# A nanobody against a lipoate–protein ligase

Let's begin with the surface our binder covers: a patch of strands and loops, edged by a helix, where aromatic side chains lie among charged ones. It belongs to a lipoate–protein ligase from unclassified Candidatus Micrarchaeota.

Here is the target: MRDGRNIYKAQKLIKVKVKYDDRIREIEINGDFFLHPEESIADLERMLVGVETNKEKIRQKVKEFLSSGVEAFGFDAETMSEAIIGAIKVD

And our starting nanobody: QLQLVESGGGLVQAGGSLRLSCTASGSIYQGGWFRQGPGKEREFVASINADDGSTYYVDSVKGRFTISRDNAKNTLYLQMNSLKSEDTAVYYCAAVSEEGGRWHSHWGKGTRVTVSS

Co-folded model of the target and the binder:
């Protein structure tokens, strides 16, 4: 089990904290992006648990989240997945 | 808990101007305005960074709308000039704040703007 952190500048700032092995085990996402409903970031965090530590798998999960009727400004599936994978060290 | 209160909405003729205000109950890192027209999804209008004052606008309002803030009053403004019927919407103030290491989006209840032809 490893810990990772990243600060990524998309359109808005994204800060990631992650605990992982071959999969995401815990993740916390913060930033100055706008998100509605206000609490939906917790839904994204929950959806990412168990996802493989692979950019494309993470990107697809974020895409699913963004397709769920959530309103987001300041990131997209590409930039959020870059922010997350940047916190993960691949051997 | 950060509170946001919008004011300044109303009925205005096309070509007219209107100024929206949003007062926050505390400090914000990022402020913005969004709108939702009849039968449409909520869309981004403008944002202003509290740190350096940098602004960003959706293309459809560039040159017509100006976002600004008064740091002493924790107030965001949206000056809307050359209004068009397409600008008819409920306008929402939004802000991002930080508490306990977690960053939160906050949203006002909205103020209605109606642009008549």
């Amino acid at each position: 089990m490893r810990d990772g952190r990243n600060i990524y500048k998309a359109q808005k700032l994204i800060k990631v904290k992650v605990k992982y092995d071959d999969r995401i085990r815990e993740i916390e996402i913060n930033g100055d992006f706008f998100l509605h409903p206000e609490e939906s970031i917790a839904d994204l965090e929950r959806m990412l648990v168990g996802v493989e530590t692979n950019k494309e798998k993470i990107r697809q999960k974020v895409k699913e989240f963004l397709s769920s009727g959530v309103e987001a400004f300041g990131f997209d599936a590409e930039t959020m997945s870059e922010a997350i994978i940047g916190a993960i060290k691949v051997d | 808990q950060l509170q946001l209160v919008e004011s300044g909405g109303g009925l205005v003729q096309a070509g007219g101007s209107l100024r929206l205000s949003c007062t926050a109950s505390g400090s914000i890192y990022q402020g913005g305005w969004f709108r939702q027209g009849p039968g449409k999804e909520r869309e981004f209008v403008a944002s202003i960074n509290a740190d350096d004052g940098s602004t960003y606008y959706v293309d459809s309002v560039k040159g017509r709308f100006t976002i600004s803030r008064d740091n002493a009053k924790n107030t965001l403004y949206l000056q809307m000039n050359s209004l068009k019927s397409e600008d008819t919407a409920v306008y929402y103030c939004a802000a991002v704040s930080e508490e306990g290491g977690r960053w939160h989006s906050h949203w006002g209840k909205g103020t209605r703007v109606t642009v008549s032809s």

Numbering runs sequentially along each chain, without an antibody scheme. Every structure and effect here is a model's prediction, plausible but unverified by experiment. Each step makes one or more swaps in the best nanobody so far, which we'll call the reference.

## Step 1: G31N/G32P

We begin with G31N/G32P, and the predicted effect is strongly negative. Both glycines only graze target F34, yet the variant cannot be placed reliably. Proline may distort the backbone, though we can't separate the two swaps.

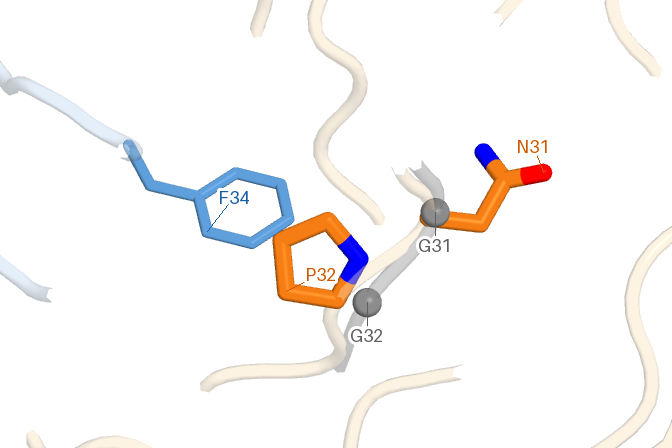
G31N/G32P laid onto the earlier pose near target F34, with old side chains gray, new ones orange and target residues blue. Only one of the repeated predictions is pictured each time, with dashes for its possible hydrogen bonds; only those that persist from model to model count as bonds in the text.

## Step 2: Q30T/A50W

For Q30T/A50W, the predicted effect is positive, and this becomes our reference. Threonine keeps glutamine's contact with target D32 and F34 but gives up its hydrogen bond to target K12. Binder position 50 makes no lasting contact before or after, so the contacts don't explain the gain.

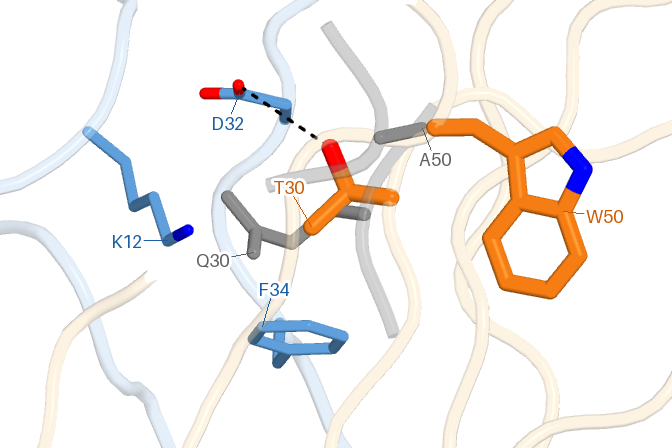
Q30T/A50W with target K12, D32 and F34.

## Step 3: S47G/R102Y

S47G/R102Y has a strongly negative predicted effect. In the reference, binder S47 hydrogen-bonds to target K12, while binder R102 forms a salt bridge with target E45 and hydrogen bonds with target N30 and the I29 backbone. The variant finds no dependable pose; losing either the serine hydroxyl or the positive charge could be responsible.

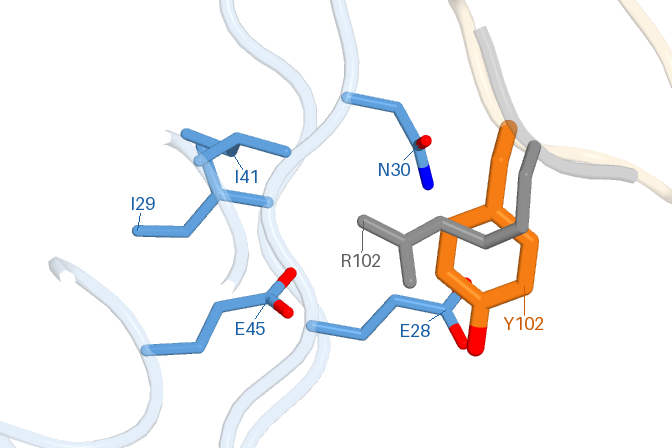
R102Y laid onto the earlier pose, near target E28, I29, N30 and E45.

## Step 4: G32Y/V96F/R102K/W103Q

Next comes G32Y/V96F/R102K/W103Q, with a large negative predicted effect. Binder V96 had rested against target D32 and F34, and binder W103 along target K15 and N30 through D32. Now the placement is uncertain. Crowding, a lost ring and lysine's more limited hydrogen bonding are all possible causes.

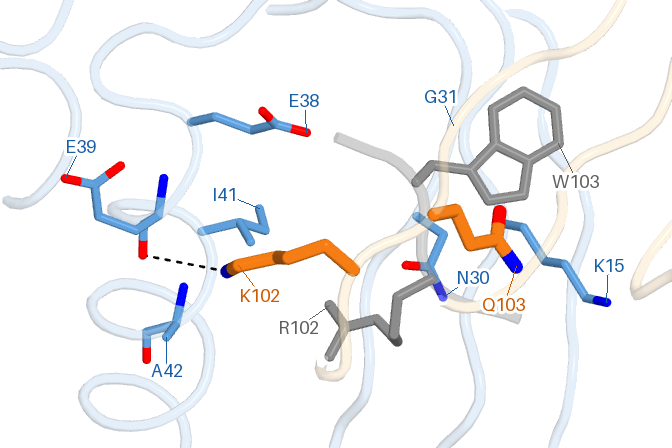
R102K/W103Q with target residues including K15, N30, G31 and E38.

## Step 5: S105Y

With S105Y, the predicted effect is positive, and we carry it forward. Serine hydrogen-bonded to the target backbone at F33 and L35. Tyrosine reaches the backbone of target G31 instead and lays its ring against target F33, L35 and I41, probably filling a hydrophobic space that serine left open. Nearby, binder W107 gains contact with target E38 and F73, while binder F44 slips off F73.

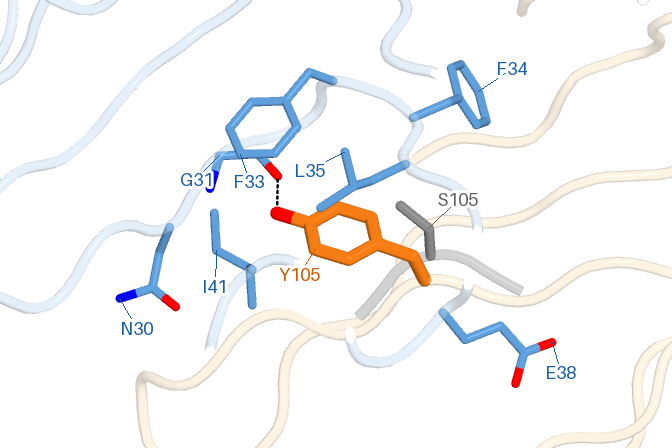
S105Y among target G31, F33, L35 and I41.

## Step 6: Y29I/G31M/D51Y/W103Y

Y29I/G31M/D51Y/W103Y gives a positive predicted effect, so all four swaps join the reference. Like tryptophan, binder Y103 lies along target N30 through D32, and it adds a hydrogen bond to target K15. Binder position 29 eases away from target D32, position 31 still only brushes target F34, and position 51 has no steady partner. The new bond is a plausible explanation, but nothing isolates it.

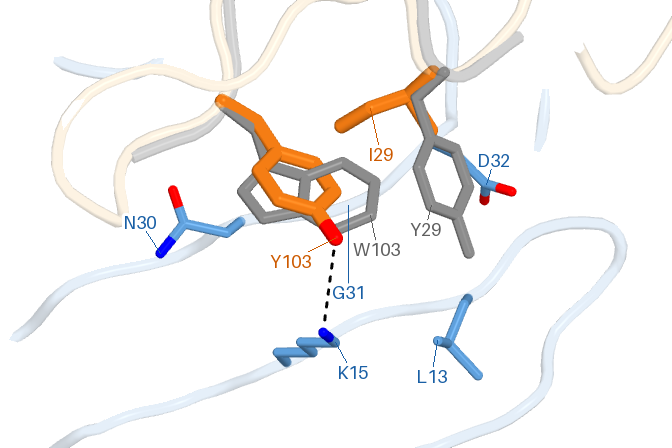
Y29I/W103Y with target L13, K15, N30, G31 and D32.

## Step 7: T30S/D52G/E98Y/Y105S

The predicted effect of T30S/D52G/E98Y/Y105S is strongly negative. Binder position 105 loses its ring contacts and its bond to target G31, bonding to the F33 backbone instead. Without threonine's methyl, binder position 30 only skims target D32 and F34. The other two sites make no stable contact, so lost packing is a reasonable suspect.

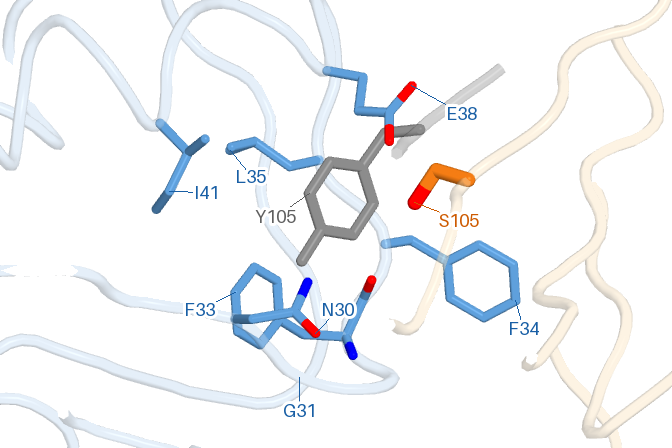
Y105S beside target G31, F33, L35, E38 and I41.

## Step 8: Y105F

Now take Y105F alone: the predicted effect is negative, and large. The ring still sits against target F33, L35 and I41, but the hydrogen bond to the target G31 backbone is gone. Since only a hydroxyl has been removed, we can infer that this site rewards a polar anchor at the ring's tip.

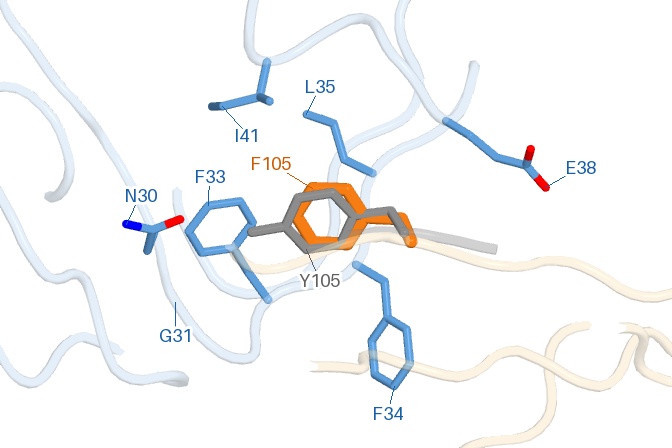
Y105F with target G31, F33, L35 and I41.

## Step 9: A95V

A95V is essentially neutral in the prediction, so we keep alanine. Either side chain hardly reaches target F34, which suggests the extra bulk has little to work with.

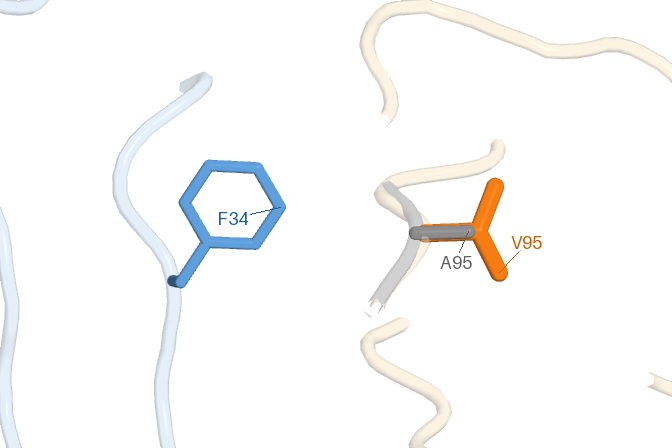
A95V near target F34.

## Step 10: R102L

For R102L, we see a strongly negative predicted effect. Arginine lay against target E28, hydrogen-bonded to I29 and N30, and paired with E45. Leucine's side chain offers neither charge nor hydrogen bonds, and no convincing complex emerges. This acidic corner seems to need a long, positive partner.

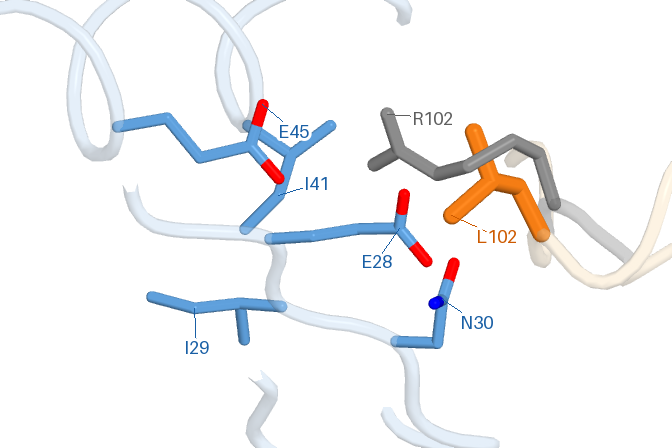
R102L laid onto the earlier pose, with target E28, I29, N30 and E45.

## Step 11: T30S/Y105E

T30S/Y105E comes out strongly negative in the prediction. The model no longer settles on a pose, so we have no new contacts to inspect. Glutamate would bring a charge to the hydrophobic target patch that tyrosine covered, though trimming binder T30 may also contribute.

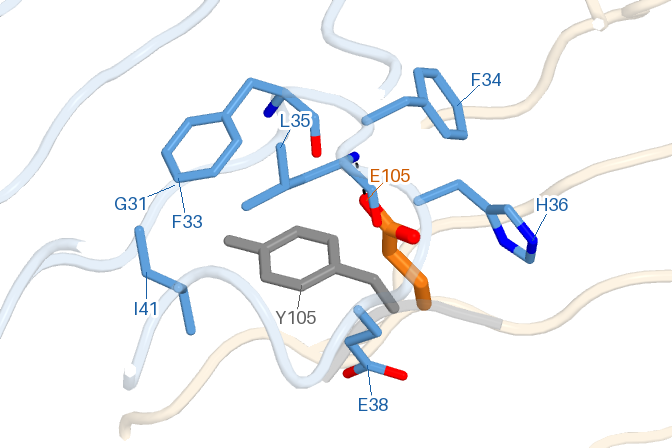
Y105E with target G31, F33, L35, E38 and I41.

## Step 12: Y105D

Y105D brings a large negative predicted effect. Aspartate hydrogen-bonds to the target L35 backbone but loses tyrosine's contacts with target G31, F33 and I41. It also sits against target E38, where like charges probably repel.

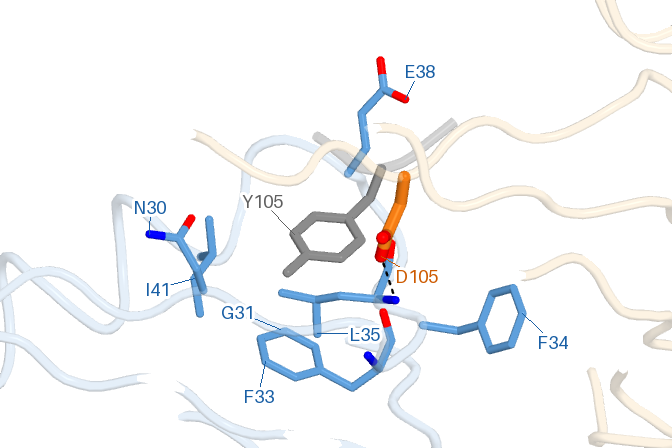
Y105D among target F33, F34, L35 and E38.

## Step 13: M31D/A94F

When we make M31D/A94F, the predicted effect is strongly negative. Binder A94 sat directly against target F34, which binder M31 only grazed, and the variant has no reliable placement. Phenylalanine may be too big for alanine's spot, but we can't exclude the new charge.

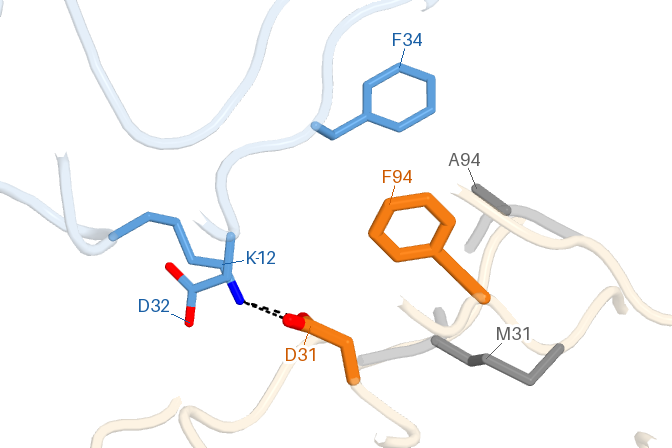
M31D/A94F with target K12, D32 and F34.

## Step 14: A95T

A95T has a roughly neutral predicted effect, and the reference stands. Threonine, like alanine, scarcely meets target F34. Small shifts elsewhere, such as binder H106 replacing W107 in leaning on target E38, bring no clear benefit.

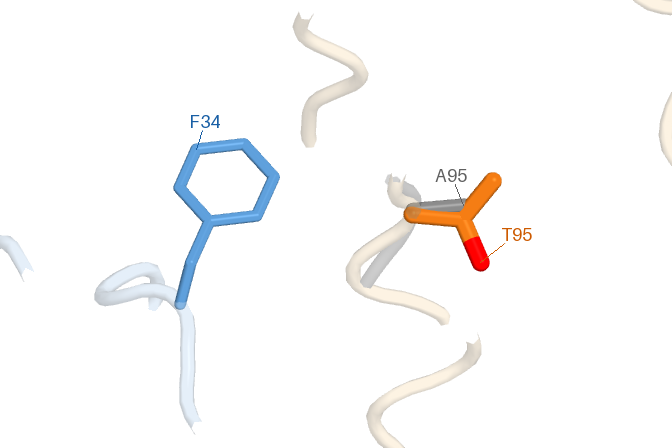
A95T beside target F34.

## Step 15: Y105S

On its own, Y105S has a negative predicted effect. Serine bonds to the target L35 backbone but gives up tyrosine's contacts with target G31, F33 and I41. The penalty is milder than for phenylalanine or aspartate, perhaps because serine offers a hydrogen bond without a charge. It is also milder than in step 7, suggesting that the accompanying swaps added harm there.

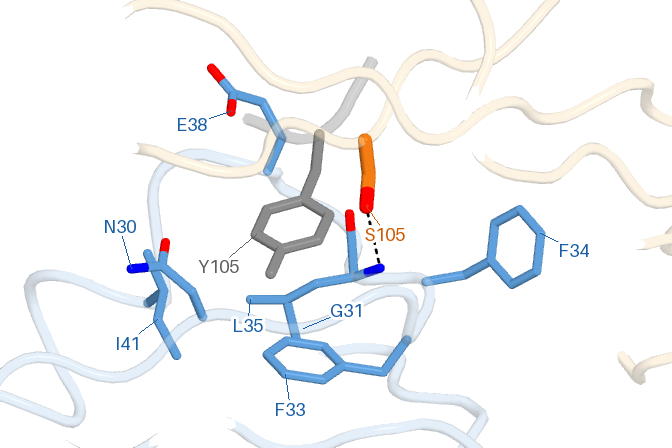
Y105S with target G31, F33, L35, E38 and I41.

## Step 16: G101N

With G101N, the predicted effect is about neutral, and glycine stays. Both residues make only glancing contact with target E28 and N30, so the added amide apparently finds no partner.

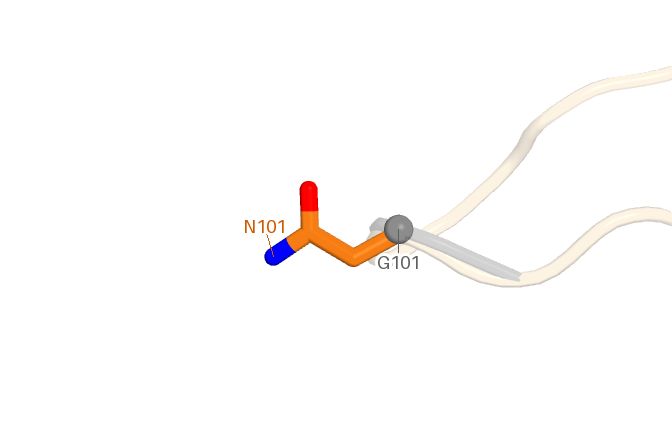
G101N, with no target residue close enough to be drawn.

## The result: Y29I/Q30T/G31M/A50W/D51Y/W103Y/S105Y

Our best design is the reference from step 6, which also carries the swaps from steps 2 and 5. Their combined predicted effect is strongly positive relative to the start, and the interface is modelled with confidence.

Here is its sequence: QLQLVESGGGLVQAGGSLRLSCTASGSIITMGWFRQGPGKEREFVASINWYDGSTYYVDSVKGRFTISRDNAKNTLYLQMNSLKSEDTAVYYCAAVSEEGGRYHYHWGKGTRVTVSS

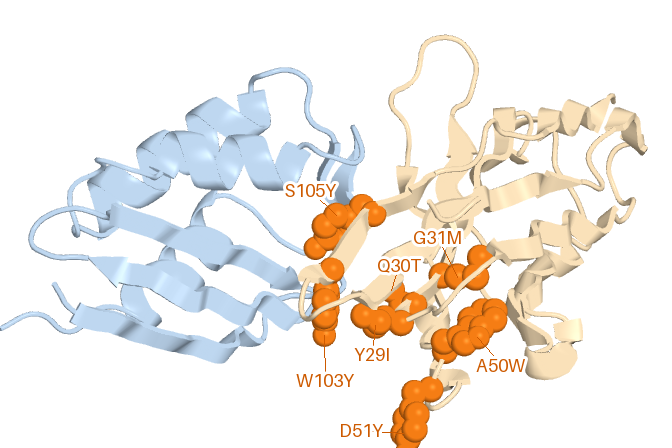
The final complex, with the target pale blue, the binder pale orange and side chains that differ from the start as orange spheres.

So what does this target want? The predictions favor arginine at binder position 102, facing target E28 and E45, and tyrosine at 105, with its ring on target F33, L35 and I41 and its hydroxyl at the G31 backbone. At binder position 103, the favored designs have an aromatic ring, with tyrosine also reaching target K15.

They also surround target F34 with binder T30, F34, S47, A94, V96 and W107, and pair binder R42 with target E71, although none of these is tested alone. Binder positions 95 and 101 tolerate the modest swaps tried, without benefit.

The predictions argue against leucine at 102, and against removing the ring or hydroxyl at 105 or putting an acid there. More tentatively, because those swaps came in groups, they favor keeping glycine at binder position 32 and avoiding bulky rings at 94 and 96.